Engineer: This site on the BEACH-type PH domain of human Neurobeachin-like protein 2 puts greasy valine and leucine side chains beside charged arginines. How can a small helical binder cover the first kind without burying the second unpaired?

The target sequence is: EQREKLVLSAECQLVTVVAVVPGLLEVTTQNVYFYDGSTERVETEEGIGYDFRRPLAQLREVHLRRFNLRRSALELFFIDQANYFLNFPCKVGTTPVSSPSQTPRPQPGPIPPHTQVRNQVYSWLL

The 75-residue starting minibinder is: QSPEEILRLFVKASGDNEDESEDAFYERAYRYARAAREVIRRDGGRFARFAAVNGESLERNLRFLERWRRRKAAQ

Modelled complex:
Amino acid sequence: EQREKLVLSAECQLVTVVAVVPGLLEVTTQNVYFYDGSTERVETEEGIGYDFRRPLAQLREVHLRRFNLRRSALELFFIDQANYFLNFPCKVGTTPVSSPSQTPRPQPGPIPPHTQVRNQVYSWLL
Amino acid sequence: QSPEEILRLFVKASGDNEDESEDAFYERAYRYARAAREVIRRDGGRFARFAAVNGESLERNLRFLERWRRRKAAQ
């Protein structure tokens, strides 16, 4: 009965060993989504495409990373050892993106561990 | 030391290790970028997609890292 709400949206690139996939990251109250924005030709070559959805409750770690020598990326780790490397180039447009690094302001009080990691992602992106 | 692992290390060398100095990062990035270029040179057919996606950035990173190495050597 709780409706999933969009919290932030950011253009980014999903980076793998064999691809740098432009797309859209959406973080909601419940999930992390990546929508593959690459050309139509690429989806059949990879077989399964690059879209993903992962529950925020399964997000365990966020690491700040460099891509192409610049401090512009996040690496997200989930409980099943899945990880996603996301680069956020400088962005102009309508998305509420915080591409420069920022220091998260800690919340006082007891917060579940996955909620703490989720809040860290929000702070870095905003 | 498989070719796939070398390419993976190049991608990870663009990552950030919290204990790493800037010079140590550039030295690591240089080693992995050089190794990745050699993998592509030897086996470009097998890694054509990697090269198409990453080749320009790989060469751009190497040009920057070679300039950094020259400056460091001149100290």
């Amino acid at each position: 009965e709780q409706r999933e709400k969009l919290v932030l949206s950011a253009e980014c690139q999903l980076v793998t060993v064999v691809a740098v996939v432009p797309g859209l990251l959406e973080v909601t109250t419940q999930n992390v989504y990546f929508y593959d924005g690459s050309t139509e030709r690429v989806e059949t070559e990879e077989g399964i495409g690059y879209d993903f959805r992962r529950p925020l409750a399964q997000l365990r770690e966020v690491h700040l990373r460099r891509f192409n020598l610049r401090r512009s990326a996040l690496e997200l780790f989930f409980i099943d050892q899945a990880n996603y490397f996301l680069n956020f180039p400088c962005k102009v447009g309508t998305t509420p993106v915080s591409s420069p690094s920022q220091t998260p302001r800690p919340q006082p009080g007891p917060i579940p561990p996955h909620t703490q990691v989720r809040n860290q992602v929000y702070s870095w992106l905003l | 030391q498989s070719p796939e692992e070398i390419l993976r290390l190049f991608v990870k060398a663009s990552g950030d290790n919290e204990d790493e100095s800037e010079d140590a990062f550039y030295e690591r990035a240089y080693r992995y970028a050089r190794a990745a270029r050699e993998v592509i040179r030897r086996d470009g057919g097998r890694f054509a997609r990697f090269a198409a996606v990453n080749g320009e950035s790989l060469e751009r990173n190497l040009r920057f890292l070679e300039r950094w190495r020259r400056r460091k050597a001149a100290q």

Analyst: We can compare mutants one change at a time, each against the current lead. Every structure and binding outcome here is computed, and none is measured.

Engineer: What does changing the binder's Val53 to Phe, in helix 3, do?

Analyst: It is predicted to weaken binding. Valine rests against the target's Ala19 and Val20, whereas the mutant cannot be placed reliably on the target. The ring may be too bulky, but there are no dependable contacts to confirm that.

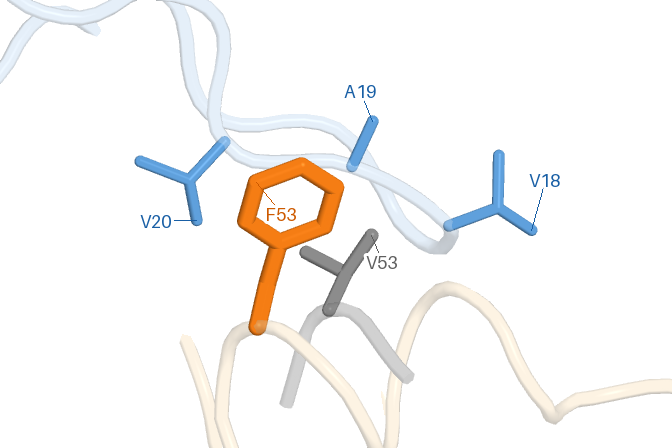
Val53 to Phe near target Val18, Ala19 and Val20, with the old side chain gray, the new one orange and target residues blue. Here and below, any dashes link polar atoms that lie close in one sampled model; the description keeps to bonds found in a majority of the models.

Engineer: And Phe25 to Tyr, in helix 2?

Analyst: Predicted affinity is about the same, so the starting design remains the current lead. Either ring lies against the target's Arg66 and Leu69, and the added hydroxyl finds no hydrogen-bond partner on the target.

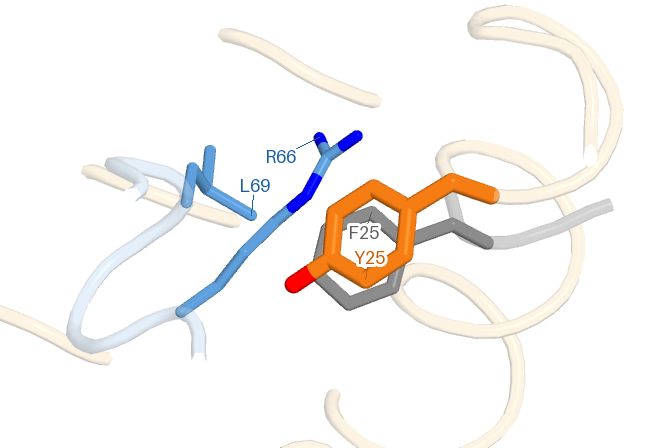
Phe25 to Tyr, with target Arg66 and Leu69.

Engineer: What about Ser14 to Trp, in the loop after helix 1?

Analyst: That change is predicted to be harmful. Serine has no consistent contact with the target, and tryptophan yields no trustworthy bound arrangement. A large ring might disturb the loop's shape, though the contacts leave the cause open.

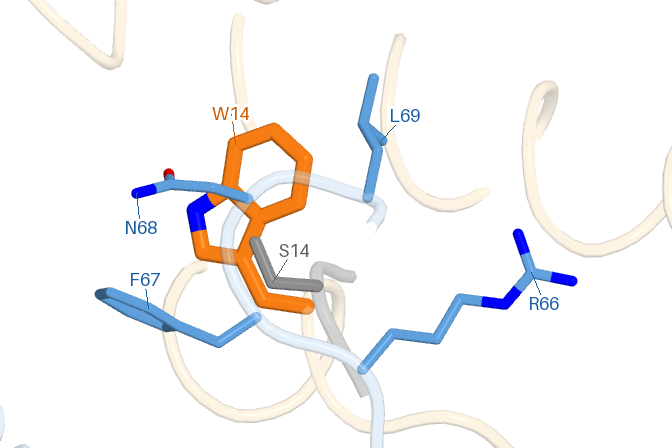
Ser14 to Trp, with target Arg66 through Leu69.

Engineer: How does Ala13 to Gln, in the same loop, fare?

Analyst: Predicted affinity increases, and this mutant becomes the current lead. Alanine has no lasting contact, but glutamine reaches the target's Arg66 and Leu69 and hydrogen-bonds to the backbone of Asn68 and Leu69. Its amide probably fastens the two loops together. Elsewhere, binder Lys12 meets target Thr16, and binder Glu22 gains a salt bridge to Arg71.

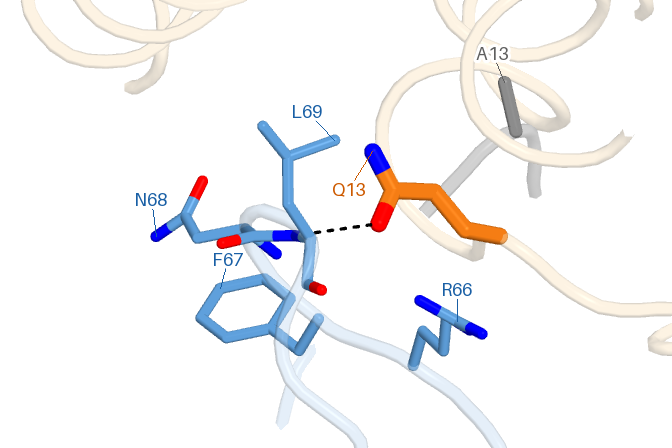
Ala13 to Gln, with target Arg66, Phe67, Asn68 and Leu69.

Engineer: What happens with Ala29 to Ser, in helix 2?

Analyst: Binding is predicted to weaken, so alanine stays. Both residues only graze the target's Leu69. A hydroxyl may be poorly suited to this nonpolar spot, and the contacts just gained by the binder's Lys12 and Glu22 disappear.

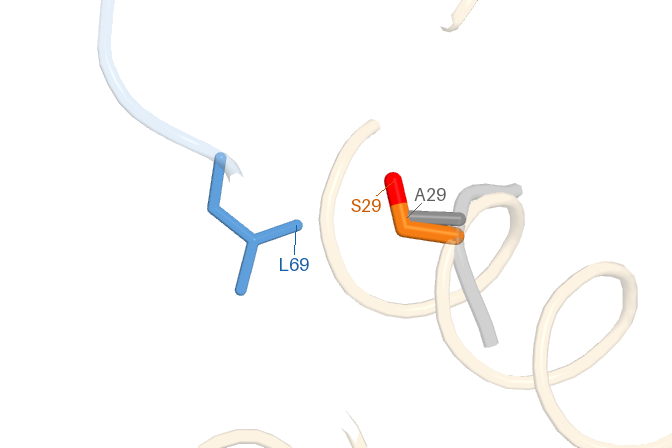
Ala29 to Ser beside target Leu69.

Engineer: And Lys12 to His, back in the loop?

Analyst: It is predicted to be harmless but no help, so lysine stays. Lysine touches the target's Thr16 and Phe85, while histidine keeps only Phe85. New hydrogen bonds from the binder's loop to target Leu64 and Arg65 may offset losses that include binder Asp16's salt bridge to Arg66.

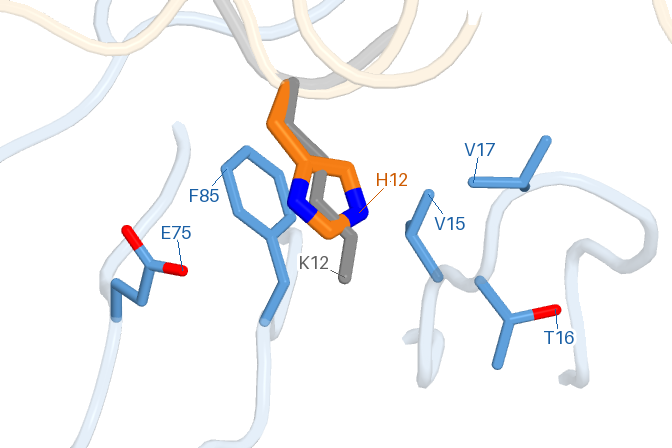
Lys12 to His, with target Thr16, Glu75 and Phe85.

Engineer: What does Asn54 to His do in helix 3?

Analyst: This change is predicted to strengthen binding, and it joins Gln13 in the current lead. Asparagine hydrogen-bonds to the backbone of the target's Val17. Histidine bonds to the backbone of Thr16 instead and also leans on Val17. Its flat, polar ring plausibly suits a place where backbone groups lie beside a greasy side chain.

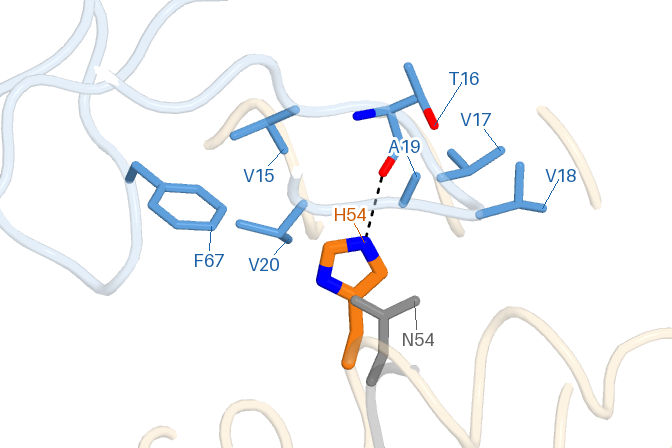
Asn54 to His, with target Val15 through Val20 and Phe67.

Engineer: How about Glu22 to Asp, in helix 2?

Analyst: Predicted affinity hardly moves, and glutamate is retained. It forms a salt bridge with the target's Arg66, while the shorter aspartate pairs with both Arg66 and Arg71. An extra ion pair may add little because charged groups must give up water to form it.

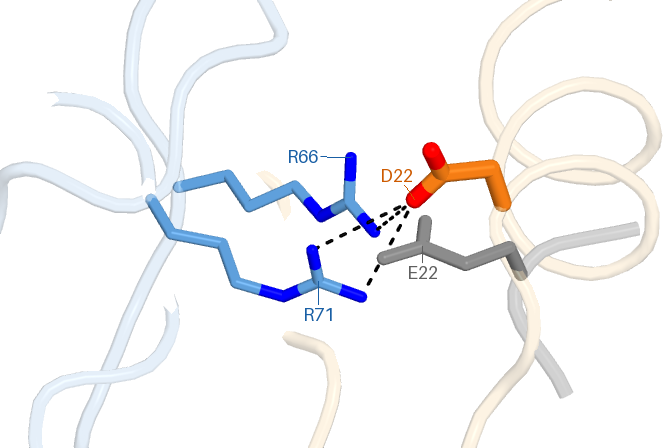
Glu22 to Asp, with target Arg66 and Arg71.

Engineer: And Phe50 to Ala, in helix 3?

Analyst: Losing the ring is predicted to be harmless, though without a gain the current lead keeps it. Alanine still touches the target's Val17, as phenylalanine does, and binder Leu7 now meets that valine too, perhaps making up for the missing bulk.

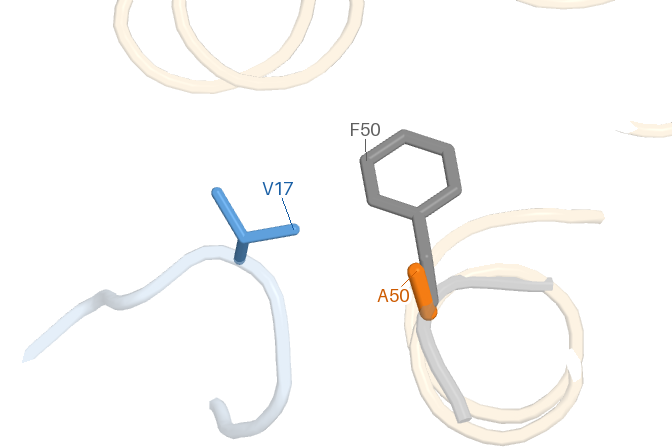
Phe50 to Ala beside target Val17.

Engineer: What comes of Phe25 to Gln, in helix 2?

Analyst: It is predicted to be slightly helpful and is carried into the current lead. The ring's contacts with target Arg66 and Leu69 give way to a hydrogen bond with Arg66, a natural partner for an amide oxygen. Binder Asp16 also settles against target Arg65 and Arg71, forming a salt bridge with the latter, so the small benefit may be partly indirect.

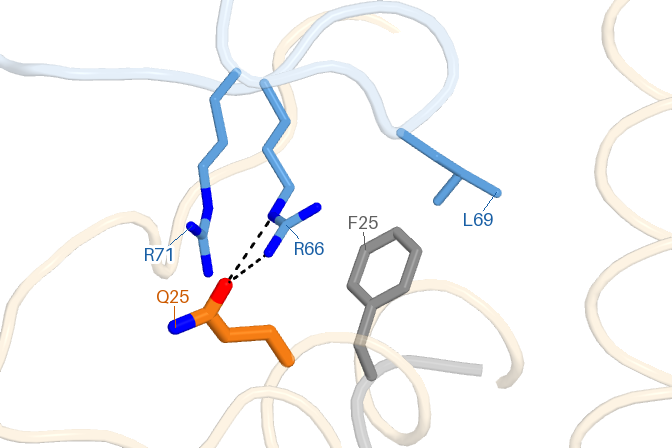
Phe25 to Gln, with target Arg66, Leu69 and Arg71.

Engineer: What about Gln13 to Pro, in the loop?

Analyst: Predicted affinity decreases. In the current lead, Gln13 makes a backbone-to-backbone hydrogen bond with target Arg66, besides its bonds to the Asn68 and Leu69 backbone. Proline merely brushes Arg65 and Arg66. It has neither a backbone NH nor a side-chain amide, which likely explains the loss.

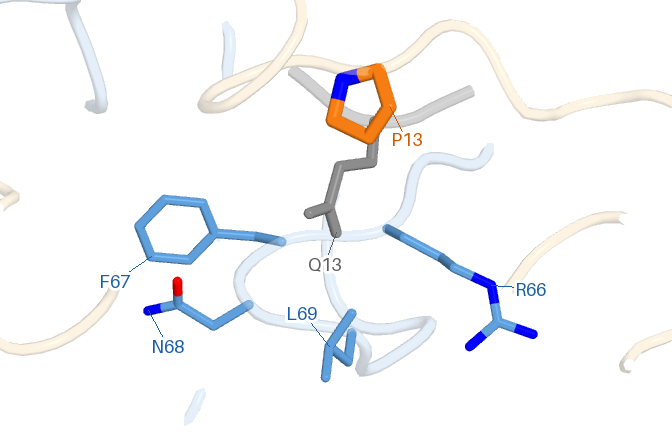
Gln13 to Pro, with target Arg66 through Leu69.

Engineer: And Gln25 to Trp, in helix 2?

Analyst: The predicted effect is neutral, so glutamine stays. Tryptophan trades the hydrogen bond to target Arg66 for packing against Arg66 and Leu69, much like the earlier rings. Polar and aromatic contacts seem nearly interchangeable here.

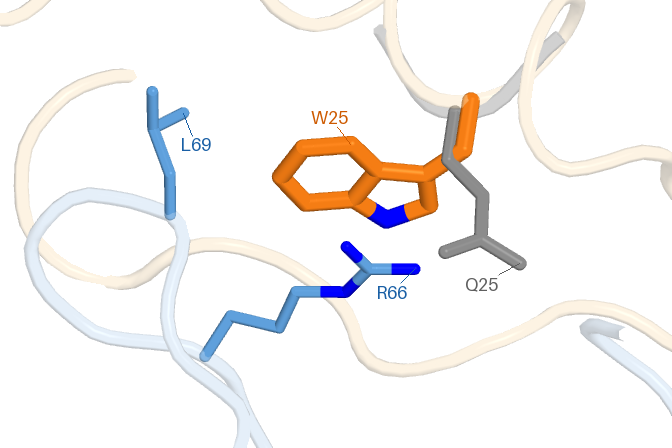
Gln25 to Trp near target Arg66 and Leu69, with the old binder overlaid on the new pose.

Engineer: How does Ala29 to Ile fare in that helix?

Analyst: This mutant is predicted to bind more weakly. Isoleucine makes fuller contact with target Leu69, but binder Val11 leaves Phe67, and binder Asp16 loses its contact with Arg65 and its salt bridge to Arg118. The added bulk may shift the binder. Together with serine, this suggests a position best kept small and nonpolar.

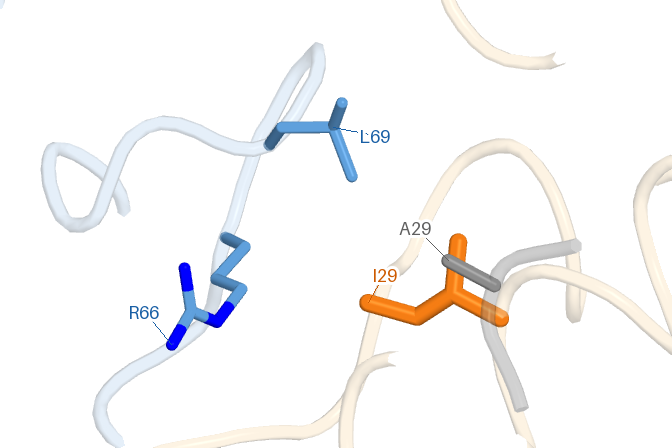
Ala29 to Ile, with target Arg66 and Leu69.

Engineer: What of Glu22 to Tyr, also in helix 2?

Analyst: Predicted affinity is essentially unchanged, and the current lead stands. The salt bridge to target Arg66 goes, while tyrosine lies against Arg71 and hydrogen-bonds to it. A negative charge therefore seems optional at this position.

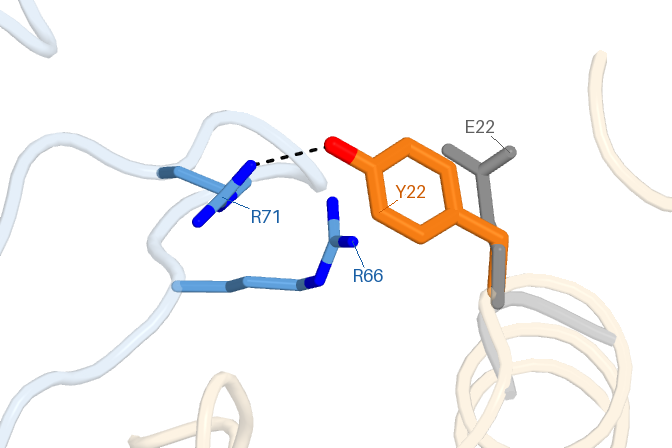
Glu22 to Tyr, with target Arg66 and Arg71.

Engineer: And Gln13 to Tyr, in the loop?

Analyst: That is predicted to be harmful. Tyrosine still rests on target Arg66 but loses the contact with Leu69 and all of glutamine's hydrogen bonds to the target backbone. As with alanine and proline, the absence of those bonds is the likely weakness.

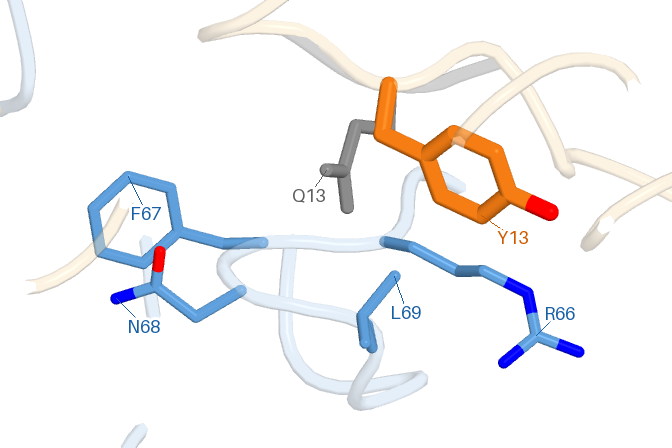
Gln13 to Tyr, with target Arg66, Phe67, Asn68 and Leu69.

Engineer: What does Phe64 to Ile do in helix 3?

Analyst: It is predicted to weaken binding, so phenylalanine stays. Both side chains meet target Leu69, but in the mutant, binder Gln13 loses its packing on Leu69 and its bond to the Asn68 backbone. The broad ring may help hold that neighborhood in place.

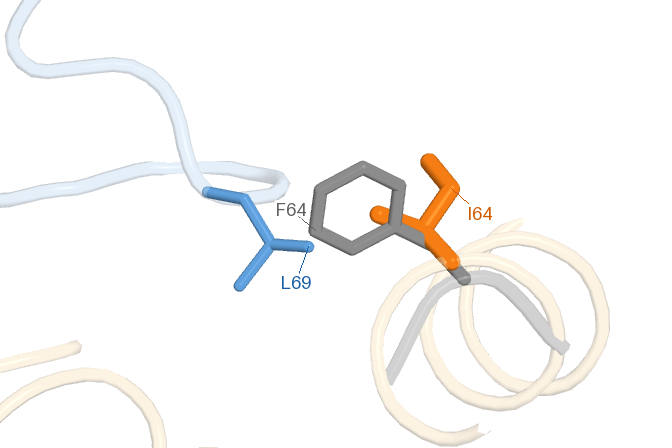
Phe64 to Ile beside target Leu69.

Engineer: Which design comes out best overall?

Analyst: The one combining Ala13 to Gln, Asn54 to His and Phe25 to Gln. Its predicted binding is far better than that of the starting design, and its interface is modelled with confidence.

Its sequence is: QSPEEILRLFVKQSGDNEDESEDAQYERAYRYARAAREVIRRDGGRFARFAAVHGESLERNLRFLERWRRRKAAQ

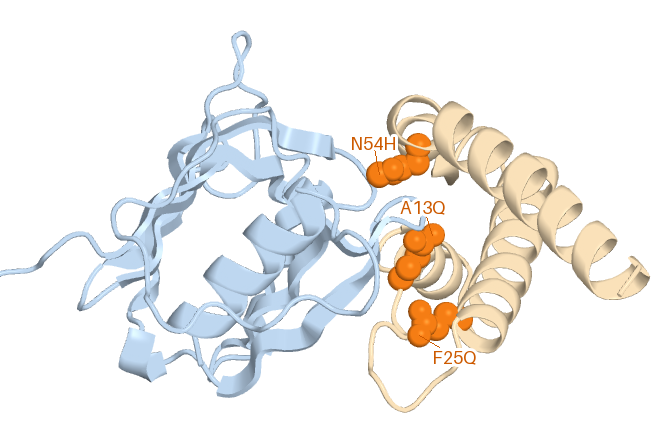
The whole final complex, with the target pale blue, the binder pale orange and the side chains that differ from the start as orange spheres.

Engineer: So what does this target want from a binder?

Analyst: The predictions favor side chains that hydrogen-bond to the target's backbone while covering nearby nonpolar groups: binder Gln13 at Asn68 and Leu69, and binder His54 at Thr16 and Val17. Around these, they favor an aromatic Phe64 against target Leu69, a compact Val53 beside target Ala19, and a small, nonpolar Ala29.

The target's arginines are met by binder Asp16, Glu22 and Gln25, although positions 22 and 25 also accept aromatic residues. Binder position 12 tolerates histidine, and position 50 alanine. The changes to avoid in the binder are proline or tyrosine at 13, tryptophan at 14, serine or isoleucine at 29, phenylalanine at 53 and isoleucine at 64.